Tuning a nanobody against an aminoglycoside acetyltransferase

The target is aminoglycoside N(6')-acetyltransferase type 1, a bacterial enzyme that inactivates aminoglycoside antibiotics by acetylating them.

Target sequence: MRPARDHELGQVASLRWHWVHDQPYGGANLPNHDDYVTAAAAWARTHGDSHVAFVARSSGSAIGMAWLALLERVPAPDRMQRLNGDLQSCYVLREFRGRGVGSRLVAAVLQEARRRGCEHVTVHASPLSVPMYERAGFEHNPELLWSVTDGP

Starting nanobody: QVQLVESVGGLVQPGDSLRLSCAASGPTFDDYAFAWFRQVPGKEREFVSHIDSNGYTNYADSVEGRFTISRDSAKRTVYLQMNTLAPEDTAAYYCAAFKDDGELGLLPEDYDSWGQGTLVTVSS

Predicted starting complex, target first:
């Protein structure tokens, strides 16, 4: 389990496309697979300094992915370079679930965040995924707040 | 060409612990990924745990939090520590290996080398 290489970014994008289309509302009026994969892989290649993709592979196929987003923090008097991580999107194909792939992807994200000097890593978890993140060492922090901002 | 030999299993009570070991002989232990699978008669081999050549691990949901896979390069041995055993854990346990290529070994067909298996029985 490691950061995805440039040639794997298309497979990472394909996993996200399939995740969307596995939803109850999937498929209707969404971009076709190849157009999305092309655009998303191109985006990822130009965002390597801010977003690191991870891929899990089995039997020659990409079967899961996760993302680490990196955010610079305002300098403190004792530390001018500060970095935070946000775990975005952790997805495993249904047929490979229940075998610890998600937990291993999370561990890889956290290891990379440590290597890069992240002070903390945050995640916006679904209720069903919370126990996995807790086992990986995520804690509930009541001082972390969020506010909805309406789009158009 | 790794040859694998599992330790003797055992008969234990629910809630007990048991540690299995798998001695790996052959060149380049450090280049291999290892796994434990288990099999109940009449069923397919079920994935239990995997450890890659860098020491990263993954577990089946049914054993997560109770079982721990580890490896010892100096002893060329892989371990499965099984805690809080339940009757559902009764099976033949198999050690398996393949030369690590960055893939997860989630399926039996991903593995080149297999031990002969060892029986673990948890009384009901």
């Amino acid at each position: 389990m490691r950061p995805a290489r440039d040639h794997e970014l298309g497979q990472v994008a394909s996993l996200r496309w399939h995740w969307v289309h596995d939803q109850p509302y999937g498929g209707a009026n969404l971009p076709n697979h190849d157009d999305y994969v092309t655009a998303a892989a191109a985006w990822a290649r130009t965002h390597g300094d801010s977003h690191v993709a991870f891929v899990a592979r089995s039997s020659g196929s990409a079967i899961g992915m996760a993302w680490l987003a990196l955010l610079e923090r305002v300098p403190a008097p004792d530390r001018m370079q500060r970095l935070n991580g946000d775990l975005q999107s952790c997805y495993v194909l249904r047929e490979f679930r229940g075998r610890g792939v998600g937990s291993r992807l999370v561990a890889a994200v956290l290891q990379e965040a440590r290597r890069r000097g992240c002070e903390h890593v945050t995640v916006h978890a679904s209720p069903l995924s919370v126990p996995m993140y807790e086992r990986a060492g995520f804690e509930h922090n009541p001082e972390l707040l969020w506010s909805v901002t309406d789009g158009p | 060409q790794v040859q694998l030999v599992e330790s003797v299993g055992g008969l234990v009570q629910p809630g007990d612990s048991l540690r299995l070991s798998c001695a790996a002989s052959g060149p380049t232990f450090d280049d291999y990924a290892f796994a434990w699978f288990r099999q109940v008669p009449g069923k397919e081999r079920e994935f239990v745990s995997h450890i890659d050549s860098n020491g990263y691990t993954n577990y089946a949901d049914s054993v997560e939090g109770r079982f721990t896979i580890s490896r010892d390069s100096a002893k060329r041995t892989v371990y499965l520590q099984m805690n809080t055993l339940a009757p559902e854990d009764t099976a033949a346990y198999y050690c398996a290996a393949f030369k690590d290529d960055g893939e997860l070994g989630l399926l039996p067909e991903d593995y080149d080398s297999w031990g002969q298996g060892t029986l673990v029985t948890v009384s009901s």

The site includes a target strand and loop running from Ala56 to Gly60, and a helix-and-loop stretch from Phe96 to Arg104. Target Arg57, Arg99 and Arg104 supply positive charge, while target Met1, Phe96 and Val101 offer nonpolar surface.

All structures and binding changes here are computed predictions, not measurements. Each candidate is built on and compared with the baseline, the best design so far. Residues belong to the nanobody unless marked as the target's, and numbering is sequential rather than by an antibody scheme.

The first candidate is Asp52→Arg/Thr57→Ile, in CDR2. Asp52 forms a salt bridge with target Arg104, which Thr57 only grazes. Predicted affinity falls sharply, and no reliable pose emerges. Placing one arginine against another probably turns attraction into repulsion.

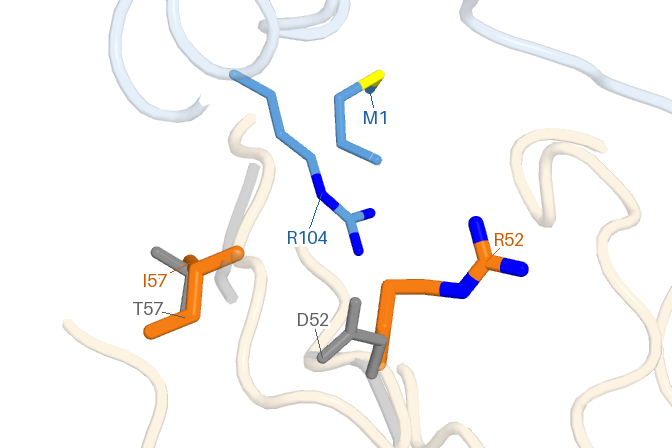
Asp52→Arg/Thr57→Ile overlaid on the baseline pose, with old side chains gray, new ones orange, and target Met1 and Arg104 blue. Dashes in these pictures mark polar contacts in a single prediction; the text counts only contacts that most of the models share.

Tyr56→Phe/Asp110→Glu alters two hydrogen-bonding residues: Tyr56 bonds to and rests against target Gln111, and Asp110 in CDR3 bonds to target Ser59. The candidate scores below the baseline, with an uncertain pose. Removing the hydroxyl or lengthening the acid could disturb those bonds.

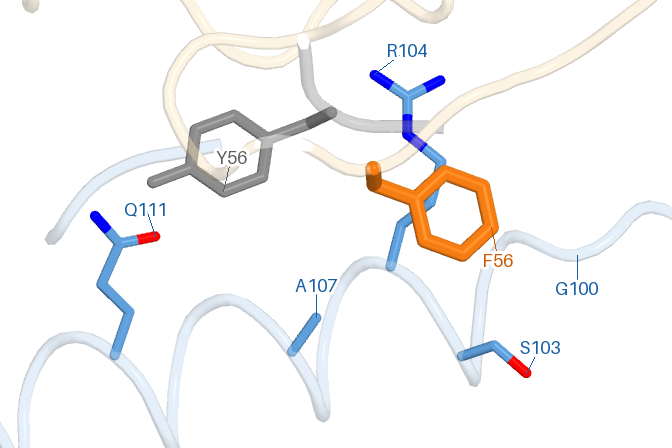
Tyr56→Phe near target Arg104, Ala107 and Gln111.

Leu107→Asp/Asp110→Phe replaces the same aspartate, along with a leucine that brushes target Ser59 and Arg99. Predicted binding is greatly reduced, and the nanobody has no dependable placement. Phenylalanine cannot supply the side-chain hydrogen bond, which may contribute.

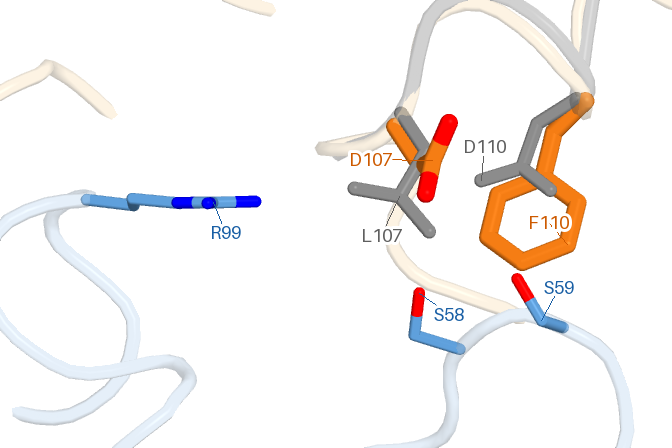
Leu107→Asp/Asp110→Phe overlaid on the baseline pose, with target Ser58, Ser59 and Arg99.

Tyr56→His/Asn58→Asp changes the partner of target Gln111 and a well-connected asparagine. Asn58 lies against target Gly100 and hydrogen-bonds to target Arg104 and the backbone of target Arg99. This candidate scores far below the baseline, leaving its contacts unresolved. Aspartate lacks the amide's hydrogen-bond donor, which that backbone may need.

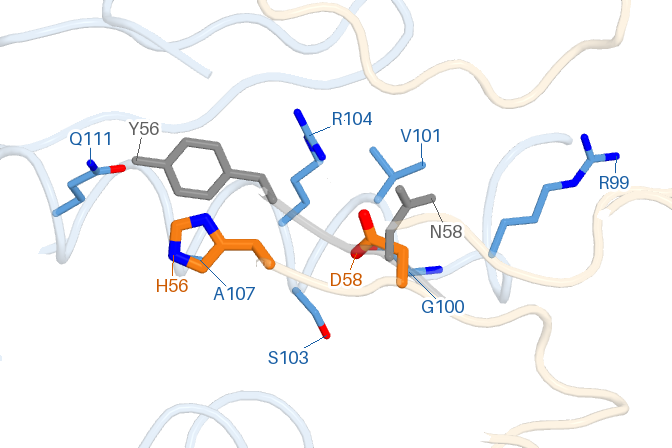
Tyr56→His/Asn58→Asp among target Arg99, Gly100, Arg104 and Gln111.

Asp52→Phe/Leu106→Ile involves the salt bridge to target Arg104 and a CDR3 leucine nestled against target Phe96, Arg99 and Val101. Predicted affinity falls steeply, with no trustworthy pose. The lost charge, isoleucine's branching near the backbone, or both could be responsible.

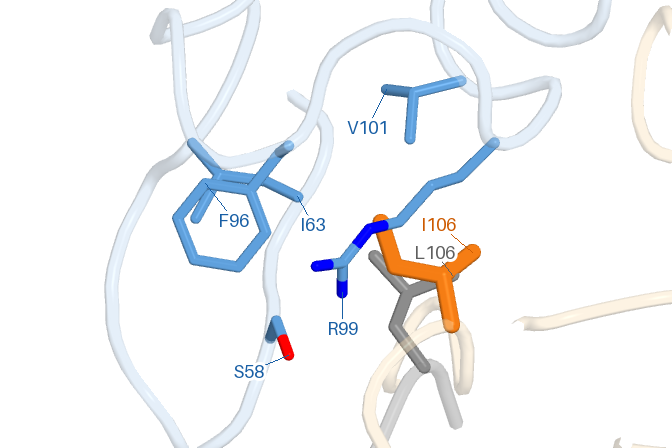
Leu106→Ile beside target Phe96, Arg99 and Val101.

Asn58→Ala/Leu104→Val shortens the hydrogen-bonding asparagine and a CDR3 leucine that contacts target Met1, Val101 and Arg104. Predicted binding is much reduced, and the interface is undefined. The smaller side chains plausibly give up both polar contacts and nonpolar reach.

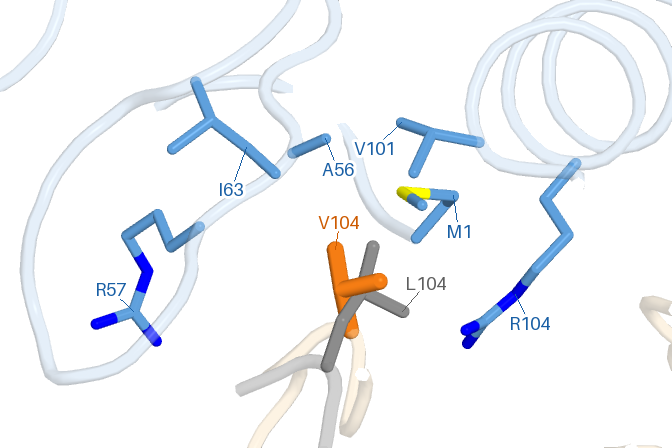
Leu104→Val with target Met1, Val101 and Arg104.

Asp52→Tyr/Glu103→Pro replaces the acids paired with target Arg104 and Arg57, respectively. Glu103, in CDR3, also hydrogen-bonds to the target backbone from Ser58 to Gly60. The design scores far below the baseline and yields no credible pose. Neither salt bridge can survive, and proline may also distort the loop.

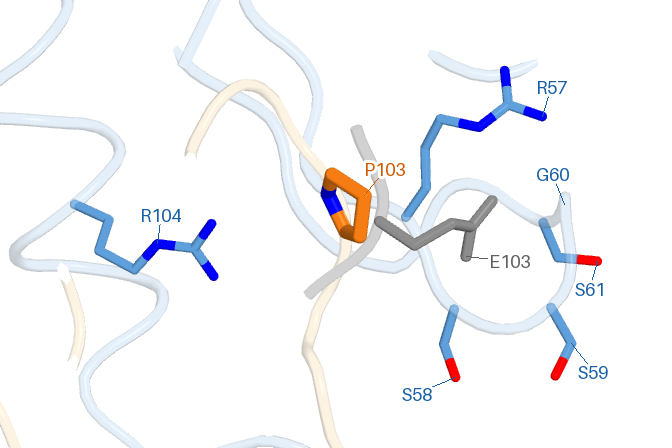
Glu103→Pro beside target Arg57, Ser58, Ser59 and Gly60.

Tyr56→Asp/Glu103→Asp exchanges the ring on target Gln111 for an acid and shortens the partner of target Arg57. Predicted affinity rises, and both substitutions enter the baseline. Asp103 keeps the salt bridge and the bonds to the backbone of target Ser59 and Gly60, while Asp56 only skims target Arg104. Asp110 gains a hydrogen bond to target Ser58, though Asn58 loses contact with target Gly100. The shorter acid may seat CDR3 better, or the added negative charge may suit this arginine-rich site.

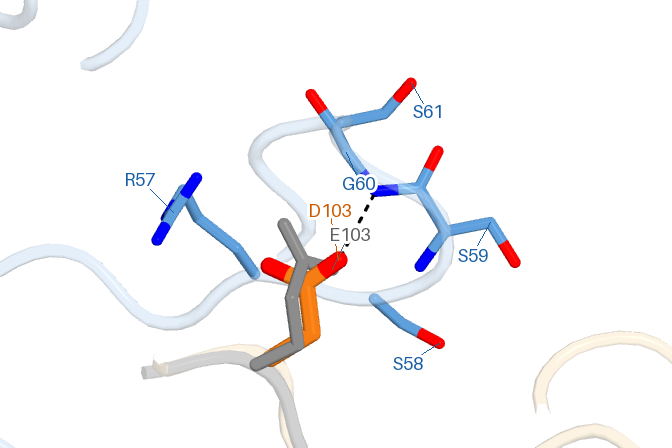
Glu103→Asp beside target Arg57, Ser58, Ser59 and Gly60.

Asp52→Glu/Asp110→His lengthens the acid on target Arg104 and replaces the one now bonded to target Ser58 and Ser59. The result is a poorer predicted binder. Glu52 retains the salt bridge, but His110 hardly reaches target Ser59, and Asn58 loses its bond to target Arg104. Keeping the charge pair apparently cannot make up for a thinner hydrogen-bond network.

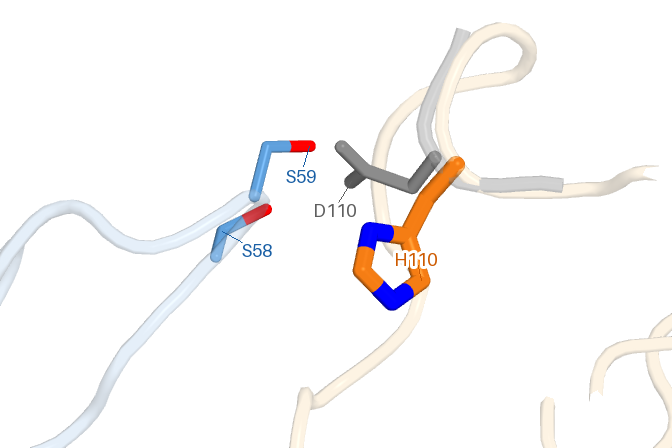
Asp110→His next to target Ser58 and Ser59.

In Gly102→Arg/Leu106→Ile, the CDR3 glycine has no consistent target contact, while the leucine sits against target Ser58, Phe96 and Arg99. Predicted affinity falls a long way, and no pose is reliable. Isoleucine is again a suspect, but so is a bulky positive residue near a positive surface.

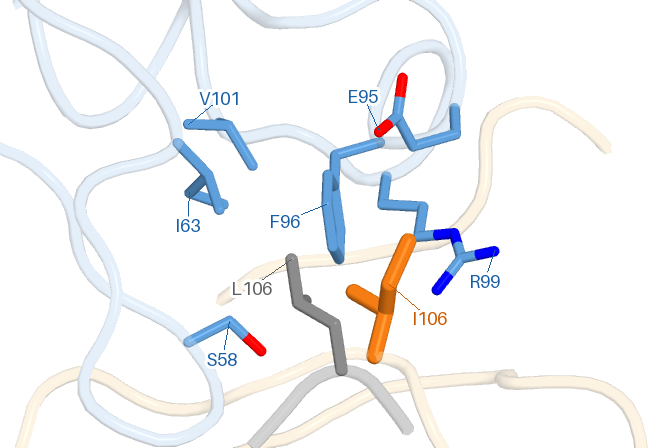
Leu106→Ile overlaid on the baseline pose, with target Ser58, Phe96 and Arg99.

His50→Glu/Thr57→Asp puts acids at two CDR2 positions that lightly touch target Arg104 in the baseline. Predicted binding is improved, and both are carried forward. The new side chains still only graze that arginine. Elsewhere, Asn58 regains target Gly100 and Leu106 regains target Val101, while Asp110 stops packing against target Ser59. Direct contacts at the substituted positions do not explain the gain, but longer-range electrostatic attraction might.

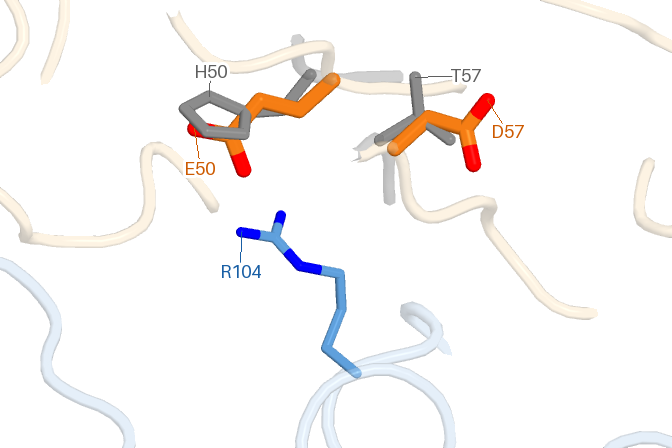
His50→Glu/Thr57→Asp near target Arg104.

Asp52→Gln/Leu104→His neutralizes the partner of target Arg104 and replaces the leucine lying on target Met1 and Val101. It scores below the new baseline. Gln52 makes no lasting contact, and His104 keeps target Met1 but loses target Val101. Both the missing salt bridge and the reduced nonpolar contact are likely costs.

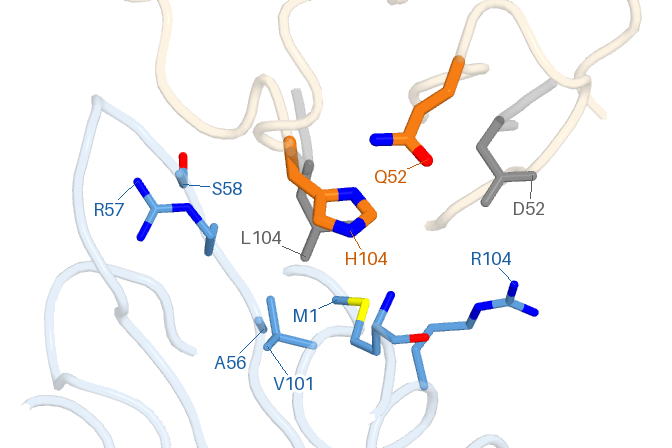
Asp52→Gln/Leu104→His with target Met1, Val101 and Arg104.

Asp56→Gly/Tyr59→Leu changes an acid at the fringe of target Arg104 and a CDR2 tyrosine whose backbone bonds to that of target Gly100. Predicted binding is essentially unchanged, so the baseline stays. Leu59 preserves the bond, as expected for a main-chain contact, although Leu106 loses its bond to target Arg99. Neither original side chain seems essential here.

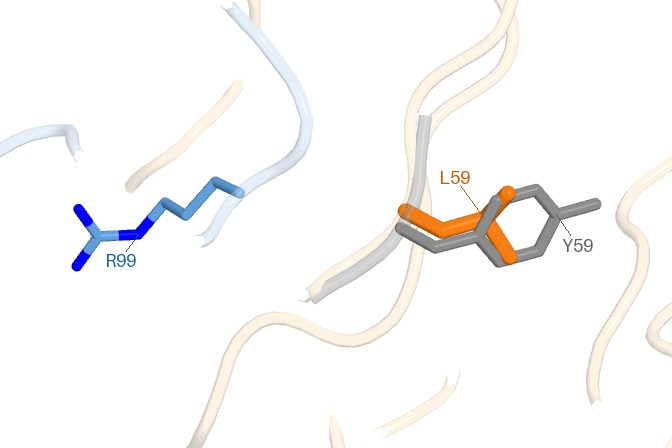
Tyr59→Leu near target Arg99.

Asp103→Ile/Leu106→Val replaces the acid bridging to target Arg57 and the leucine against target Arg99 and Val101. This is a much poorer predicted binder, without a well-defined pose. Isoleucine cannot form the salt bridge, and valine may fit the leucine's place badly.

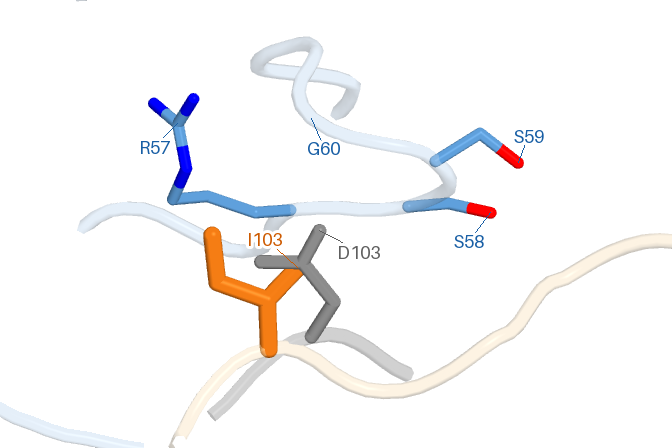
Asp103→Ile overlaid on the baseline pose, with target Arg57 through Gly60.

Asn58→Ser/Leu104→Val trims the asparagine bonded to target Arg99 and Arg104 and the leucine covering target Met1 and Val101. Predicted affinity falls heavily. Ser58 stays in contact but loses the hydrogen bonds, and Val104 no longer reaches target Val101. Glu50 gains a salt bridge to target Arg104, apparently too little to offset the shorter side chains.

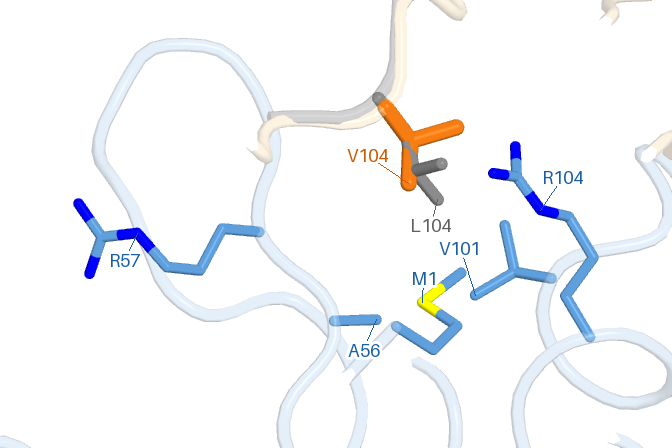
Leu104→Val beside target Met1, Arg57 and Val101.

Glu50→His/Asp103→Glu restores two starting residues, at positions that graze target Arg104 and bridge to target Arg57. Predicted binding is reduced. His50 hydrogen-bonds to target Arg104, but Glu103 lies against target Arg57 without a salt bridge. This suggests that the shorter acid at 103, the charge at 50, or both are useful.

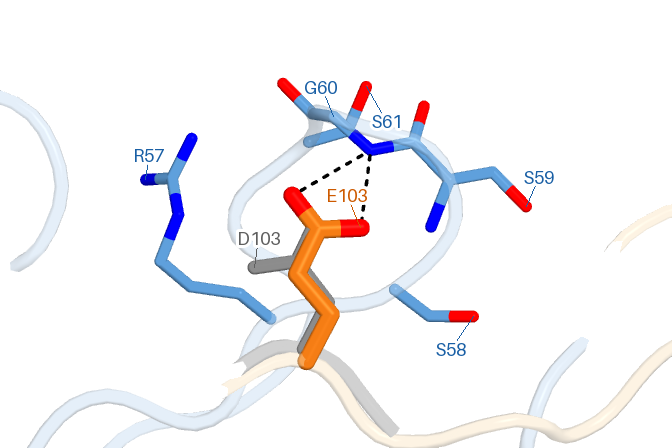
Asp103→Glu with target Arg57, Ser59 and Gly60.

Asp56→His/Leu106→Met changes the peripheral acid near target Arg104 and the leucine on target Arg99 and Val101. The candidate scores below the baseline. His56 now rests against target Arg104, and Met106 trades target Val101 for target Ser58 and Phe96. The lost charge or shifted packing may outweigh these added contacts.

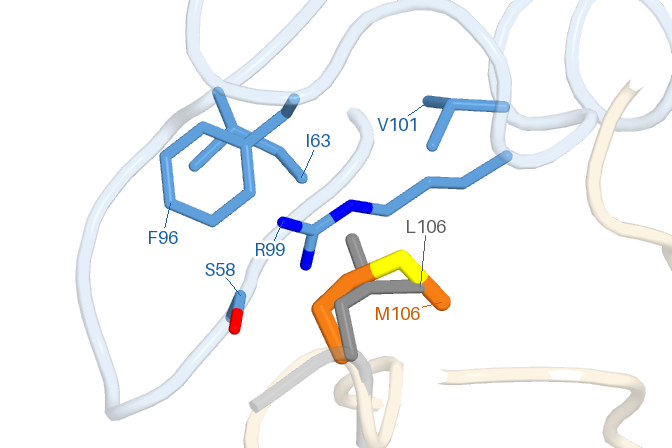
Leu106→Met among target Ser58, Phe96, Arg99 and Val101.

The best design overall carries His50→Glu/Tyr56→Asp/Thr57→Asp/Glu103→Asp. It is a far better predicted binder than the starting nanobody, and its interface is modelled with confidence.

Final nanobody: QVQLVESVGGLVQPGDSLRLSCAASGPTFDDYAFAWFRQVPGKEREFVSEIDSNGDDNYADSVEGRFTISRDSAKRTVYLQMNTLAPEDTAAYYCAAFKDDGDLGLLPEDYDSWGQGTLVTVSS

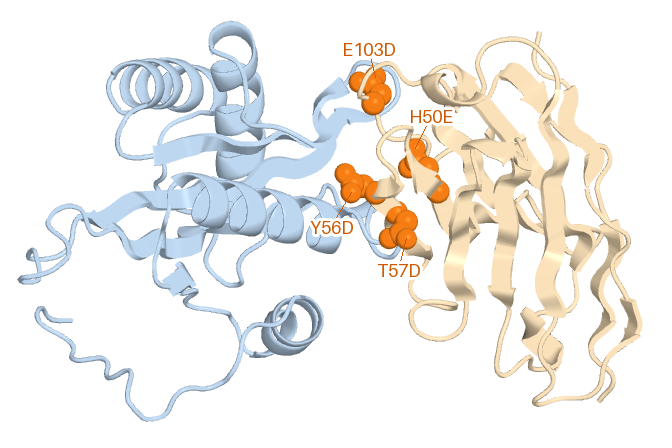
The final complex, with the target pale blue, the nanobody pale orange, and side chains that differ from the start as orange spheres.

Because every candidate changes two residues, preferences at single positions remain inferences. The predictions favor an acidic binder with short carboxylates at its anchors: Asp52 for target Arg104, Asp103 for target Arg57 and the adjoining loop, and Asp110 for target Ser59. They also favor Asn58, whose amide links target Arg99 and Arg104, and leucines at 104 and 106 on the nonpolar surface around target Val101. Framework Phe47 lies against target Arg99, and the backbones of Tyr59 and Asp61 bond to target Gly100 and Gly98, although Phe47 and Asp61 are never varied.

Around this core, the predictions favor extra negative charge among positions 50, 56 and 57, though the acid at 56 appears dispensable. They disfavor removing or lengthening the anchoring acids, introducing arginine near the site, replacing the amide at 58, and exchanging either core leucine for a side chain of different shape.